# An antibody against the strands and loops of a fibronectin type-III domain

The antibody covered a patch of β-strands and adjoining loops on a fibronectin type-III domain-containing protein from Flavobacteriaceae. Threonine, serine and asparagine were common on this surface, interspersed with hydrophobic side chains.

Target sequence: MKRWILCLSLLCFSCDDITEVEDISEETLVVLAPVNDAVVITNNLTFTWEGVEAAETYHLQIATPNFASAVQIVKDTTLNTTSFATTLNNNSYQWRVRAEKSGYHTTYTTQNFRVEE

Starting antibody variable domains: VH: DVQLQESGPSLVKPSQTLSLTCSVTGDSVTNNQWSWIRKFPGNRLEYMGFVNQDGSTIYNPSLKSRISITRDTSKNQYYLDLNSVTTEDTATYYCANTLYGYWGQGTLVTVSA VL: DIVLTQSPATLSVTPGNSVSLSCRASQSVEVLLHWYQQKSHESPRLLIKYASRRESGIPSRFSGSGSGTDFTLSINSVETEDFGMYFCQQMLYQPETFGGGTKLEIK

All structures and outcomes described here were computed, and no affinity was measured. Numbering runs sequentially along each chain rather than following an antibody convention.

The heavy chain lay along target Leu79 to Thr86, while the light chain reached from target Leu32 to Glu50. Each variant was built on the best design so far, called the template, and compared with it.

## The strand at Ala85 and the light-chain rim

The first variant combined heavy-chain N52I + light-chain R53Y. Asn52 had rested against target Phe84 and hydrogen-bonded to the backbone of target Ala85, while Arg53 formed a salt bridge with target Glu50. The variant came out far behind in the prediction. It could not be placed reliably on the target. Isoleucine has no side-chain group for hydrogen bonding and tyrosine has no positive charge, so either loss could have mattered.

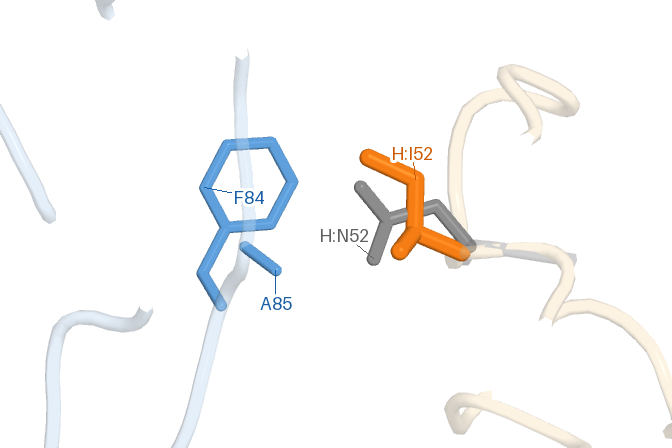
Heavy-chain N52I is overlaid on the earlier pose near target Phe84 and Ala85, with the old side chain gray, the new one orange and target residues blue. These views use one predicted model apiece and draw its polar contacts as dashes; the discussion ignores those that don't recur across predictions.

In heavy-chain Q33E + light-chain E30Q, the original Gln33 had only grazed target Ser83 to Ala85, and Glu30 had leaned on target Val35. This pair was computed to be favorable and became the template. Gln30 stayed against Val35 and added a hydrogen bond to its backbone, plausibly because an amide can donate a hydrogen where a carboxylate cannot. Glu33 merely brushed target Ser83. Elsewhere, heavy-chain Gln53 traded its hydrogen bonds with target Thr81 and Ser83 for one to the Asn80 backbone, and the light-chain Met91 backbone bonded to target Thr46. Neither replacement could be credited alone.

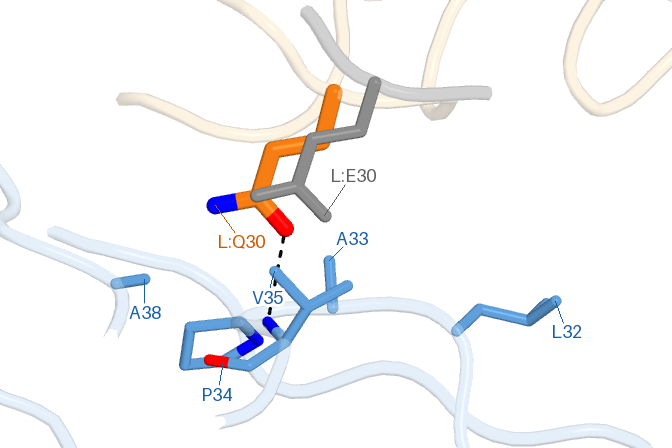
Light-chain E30Q is shown beside target Pro34, Val35 and Ala38.

## Heavy-chain CDR3 and the patch around target Ala33

Heavy-chain Y100R + light-chain L32F replaced a tyrosine lying against target Thr81 and a leucine touching target Ala33 and Thr48. The result was computed to be strongly unfavorable. No dependable model of the complex emerged. Phenylalanine may have crowded the Ala33 patch, or arginine may have been a poor substitute for an aromatic ring.

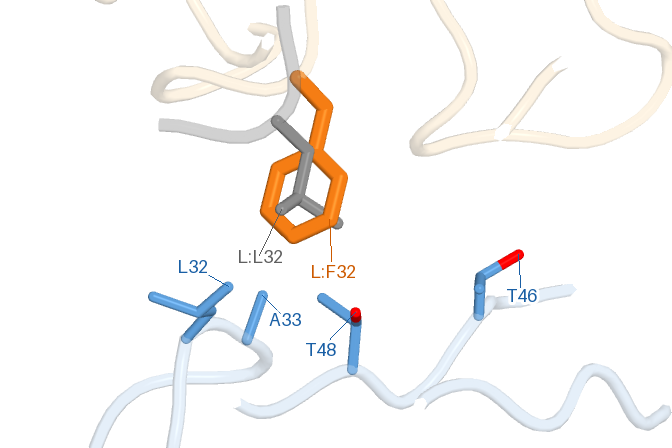
Light-chain L32F appears among target Leu32, Ala33, Thr46 and Thr48.

Heavy-chain L99Y + light-chain L32D changed that same light-chain leucine together with Leu99, which contacted target Ser83. In the prediction it fell far behind, and its placement was uncertain. Extra bulk at heavy-chain 99 or a charge beside the target's small nonpolar Ala33 could each have been costly.

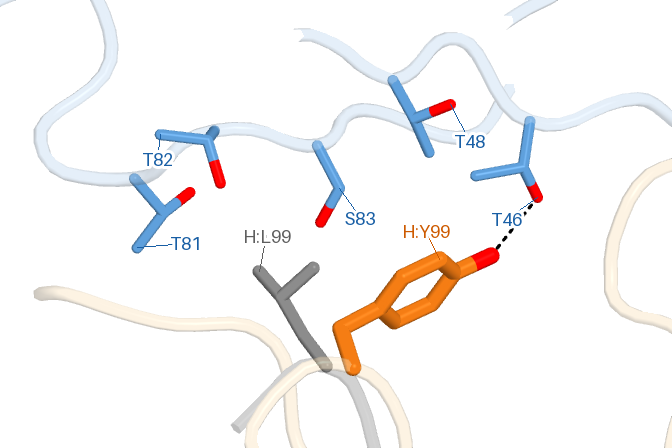
Heavy-chain L99Y is shown near target Thr81, Thr82 and Ser83.

Light-chain L32P + Y93S exchanged the leucine over target Ala33 and Thr48 and a tyrosine spanning target Val40, Ile41 and Thr42. It came out ahead in the prediction, and both replacements were carried forward. Pro32 still met Ala33, Ser93 touched and hydrogen-bonded to Thr42, and light-chain Leu92 now pressed against target Leu45. The smaller side chains may have let the light-chain loops settle more comfortably, even as Gln30 gave up its packing against target Val35.

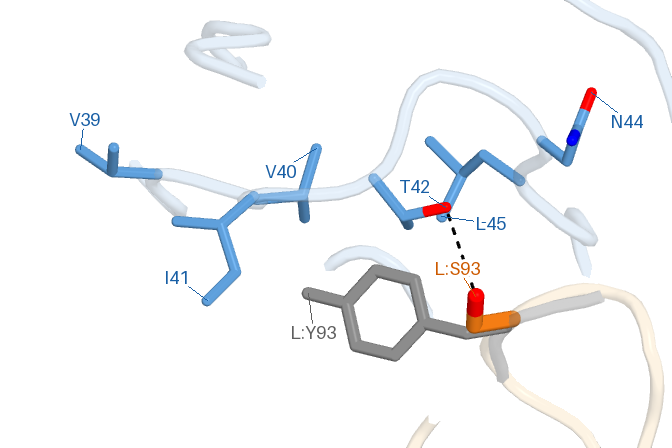
Light-chain Y93S is drawn with target Val40, Ile41, Thr42 and Leu45.

## Along the target from Thr42 to Glu50

Before heavy-chain E33L + light-chain R53K, Glu33 had skimmed target Ser83 and Arg53 had paired with target Glu50. The combination was computed to be highly unfavorable. Leu33 scarcely reached target Ala85, and Lys53 held no lasting contact. Keeping the charge had not kept the salt bridge, perhaps because lysine lacks arginine's reach and broad hydrogen-bonding tip.

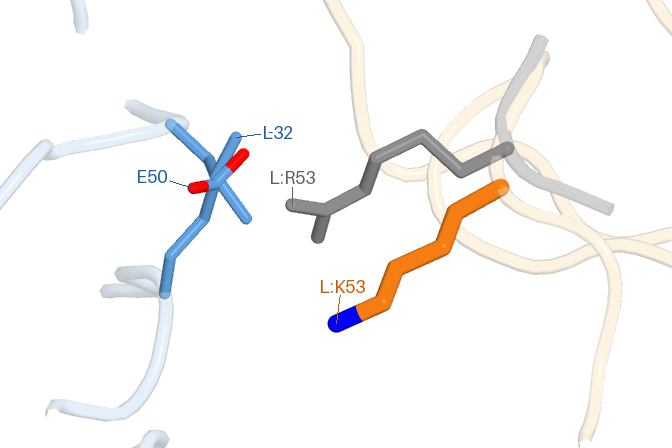
Light-chain R53K is shown with target Leu32 and Glu50.

Light-chain L92P + S93A altered neighbors in CDR3. Leu92 had contacted target Leu45 and bonded backbone to backbone with target Thr46, while Ser93 bonded to target Thr42. The prediction put this variant far behind. Pro92 preserved the backbone bond but left Leu45, and Ala93 only brushed target Asn44. Losing the leucine's packing, the serine's hydroxyl or both was a plausible cause.

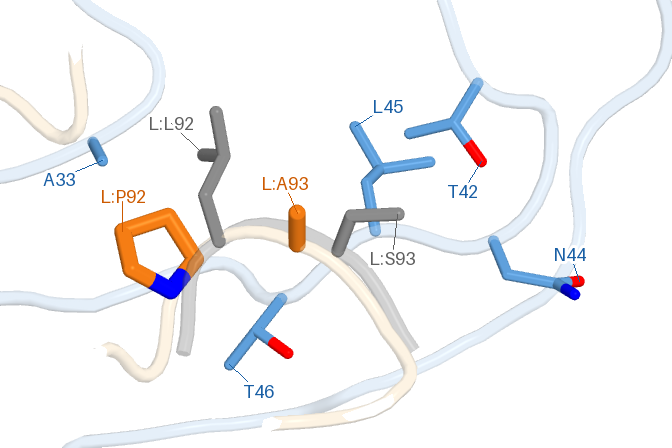
Light-chain L92P + S93A is drawn beside target Thr42, Asn44, Leu45 and Thr46.

Heavy-chain E33H + light-chain Y50K replaced the glutamate near target Ser83 and a ring resting on target Leu32 and Thr48. This variant came out behind in the prediction. His33 made only glancing contact, while Lys50 kept target Leu32, lost Thr48 and hydrogen-bonded to the backbone of target Trp49. That new bond apparently could not offset the removal of the ring or the glutamate.

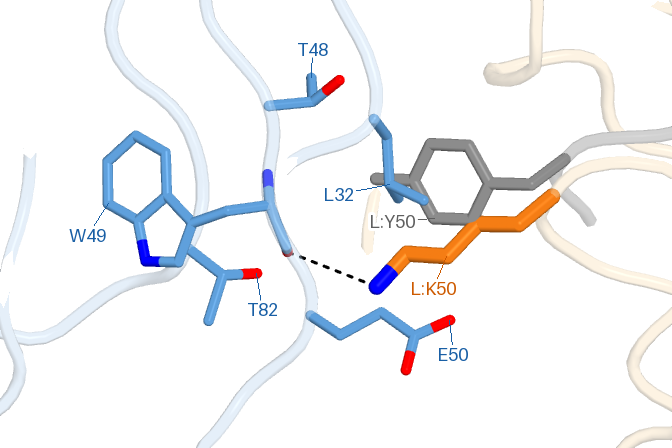
Light-chain Y50K appears near target Leu32, Thr48, Trp49 and Glu50.

## The strands bearing Leu45 and Ser83 to Thr86

Heavy-chain L99R + light-chain L92D put charges in place of leucines that touched target Ser83 and Leu45, respectively. The pair was computed to be very unfavorable, with no trustworthy arrangement of the complex. Charged groups are costly to pull out of water, and neither of those target residues offered an opposite charge, which may explain the result.

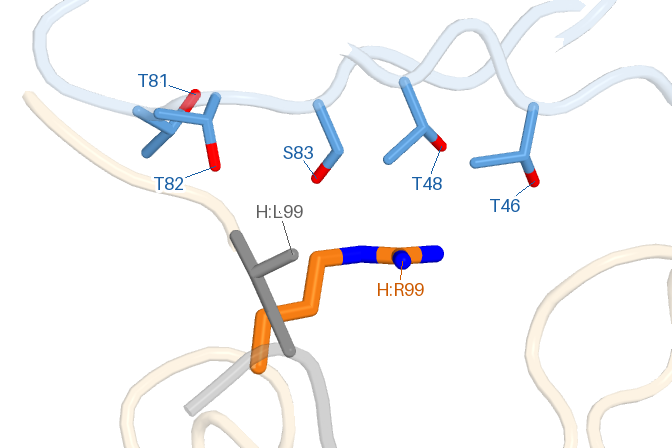
Heavy-chain L99R is shown near target Thr46, Thr48 and Ser83.

Heavy-chain D54E + light-chain L92T lengthened an aspartate that just reached target Phe84 and shortened the leucine on target Leu45. It finished far behind in the prediction. Yet Glu54 gained a salt bridge to target Lys75, a hydrogen bond to Thr77 and closer contact with Phe84. Thr92 kept only the backbone bond to target Thr46, and heavy-chain Leu99 lost its packing with target Ser83. The new contacts may have come at the expense of the overall fit.

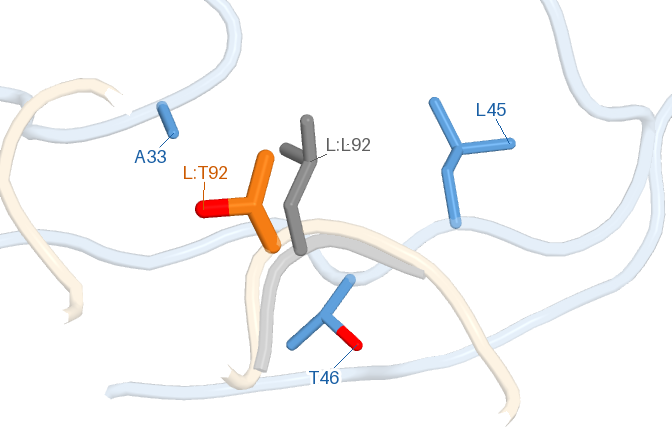
Light-chain L92T is drawn with target Ala33, Leu45 and Thr46.

Heavy-chain E33L + I58L changed the glutamate beside target Ser83 and an isoleucine lying on target Ala85. This was computed to be strongly unfavorable. Leu58 shifted to target Asn44, and Leu33 hardly touched Ala85. Both variants containing E33L had now fared poorly, suggesting that position 33 disfavored a hydrophobic side chain, although its sparse contacts did not explain why.

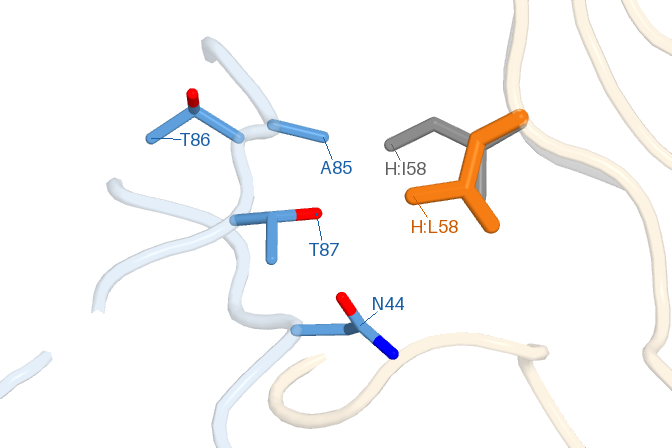
Heavy-chain I58L appears beside target Asn44, Ala85 and Thr86.

## Heavy-chain CDR2 and the loops over target Leu32

Heavy-chain N52Q + light-chain V31I added a carbon to each side chain. Asn52 had touched target Phe84 and bonded to the Ala85 backbone, while Val31 grazed target Leu32. The variant came out ahead in the prediction and became the template. Gln52 kept the hydrogen bond and lay against both Phe84 and Ala85. Ile31 remained at the fringe, and light-chain Gln94 gained a hydrogen bond to target Thr46. A longer amide may have improved packing while preserving the bond that isoleucine at 52 could not make, though V31I may also have contributed.

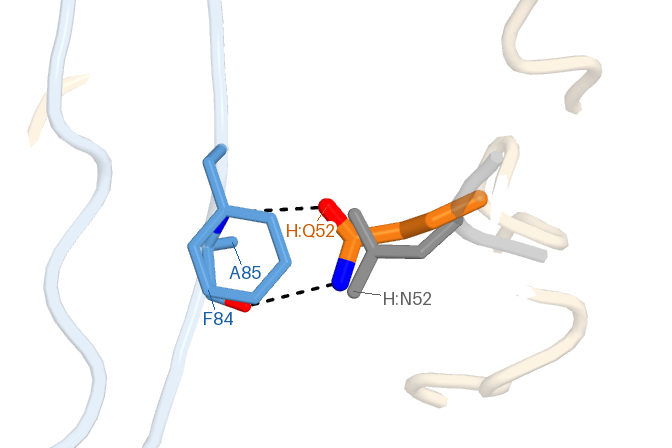
Heavy-chain N52Q is shown against target Phe84 and Ala85.

Light-chain P32W + L92S replaced the proline on target Ala33 and the leucine on target Leu45. The prediction left it far behind, without a reliable position on the target. Tryptophan may have been too large for its site, and serine too small and polar for the leucine's role.

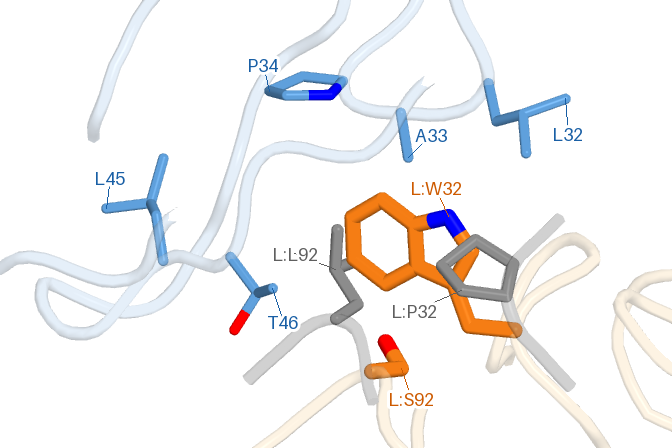
Light-chain P32W + L92S is drawn with target Ala33, Pro34, Leu45 and Thr46.

Heavy-chain I58G + light-chain Y50F removed the side chain touching target Ala85 and the hydroxyl from the ring on target Leu32 and Thr48. It came out about level in the prediction, and the template was retained. Phe50 kept the ring's contacts, whereas Gly58 had no persistent partner. Both the hydroxyl and the isoleucine therefore seemed dispensable, unless opposing effects had cancelled.

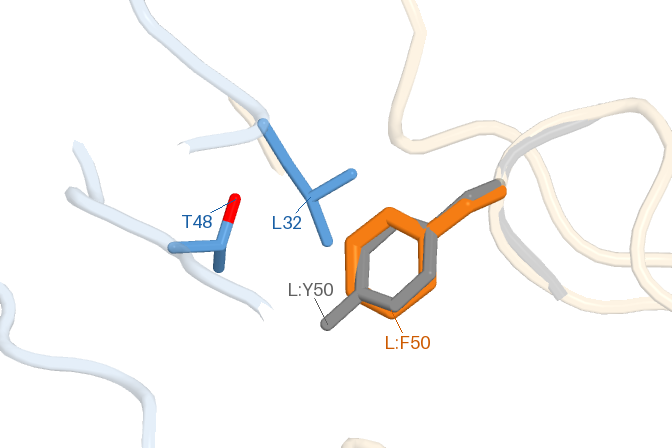
Light-chain Y50F appears beside target Leu32 and Thr48.

Heavy-chain Q52N + Y100H shortened the amide on target Phe84 and Ala85 and exchanged the ring on target Thr81. These replacements were computed to be unfavorable. Asn52 kept its backbone bond but no longer packed against Ala85, and His100 made only faint contact with Thr81. Reduced packing at either site could have been responsible.

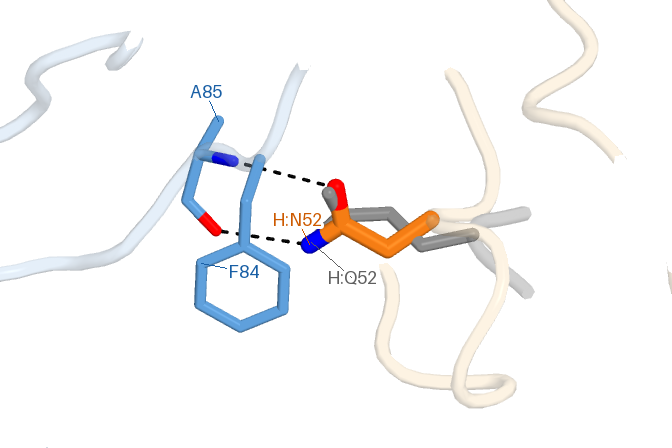
Heavy-chain Q52N is shown with target Phe84 and Ala85.

## The interface as a whole

The best design carried heavy-chain Q33E + N52Q and light-chain E30Q + V31I + L32P + Y93S. It came out far ahead of the starting antibody in the prediction, and its interface was modelled with confidence.

Final sequences: VH: DVQLQESGPSLVKPSQTLSLTCSVTGDSVTNNEWSWIRKFPGNRLEYMGFVQQDGSTIYNPSLKSRISITRDTSKNQYYLDLNSVTTEDTATYYCANTLYGYWGQGTLVTVSA VL: DIVLTQSPATLSVTPGNSVSLSCRASQSVQIPLHWYQQKSHESPRLLIKYASRRESGIPSRFSGSGSGTDFTLSINSVETEDFGMYFCQQMLSQPETFGGGTKLEIK

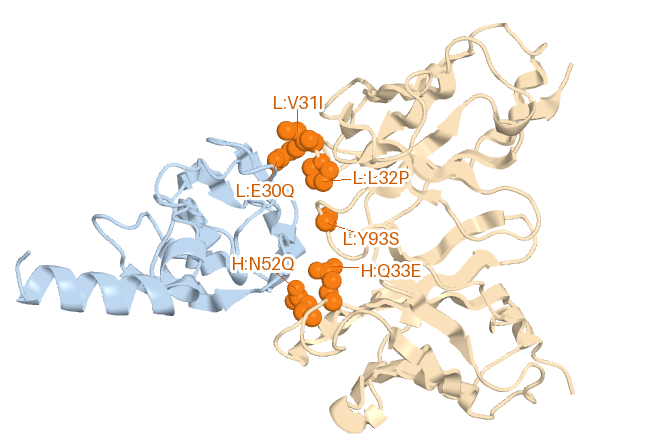
The final complex shows the target in pale blue and the antibody in pale orange, with side chains that differ from the start as orange spheres.

The predictions favored an antibody that hydrogen-bonded to the target's exposed backbone. Glutamines at heavy-chain 52 and 53 and light-chain 30 reached target Ala85, Asn80 and Val35, respectively, while the light-chain CDR3 backbone paired with target Asn44 and Thr46.

Around those bonds, the favored light chain had compact proline at 32, an aromatic ring at 50, arginine at 53, leucine at 92 and a small hydroxyl-bearing residue at 93. The favored heavy chain had glutamate at 33, leucine at 99 and tyrosine at 100, while position 58 appeared able to lose its side chain. Contacts explained these preferences only partly: light-chain Arg53 was not among the final design's main contacts, and light-chain Leu92 lost its packing in the variant that came out level.

Because replacements came in pairs, each preference remained an inference. Taken together, the predictions argued against bulky rings or an acidic group at light-chain 32, polar residues or proline at light-chain 92, larger residues at heavy-chain 99, and aliphatic side chains at heavy-chain 33 and 52.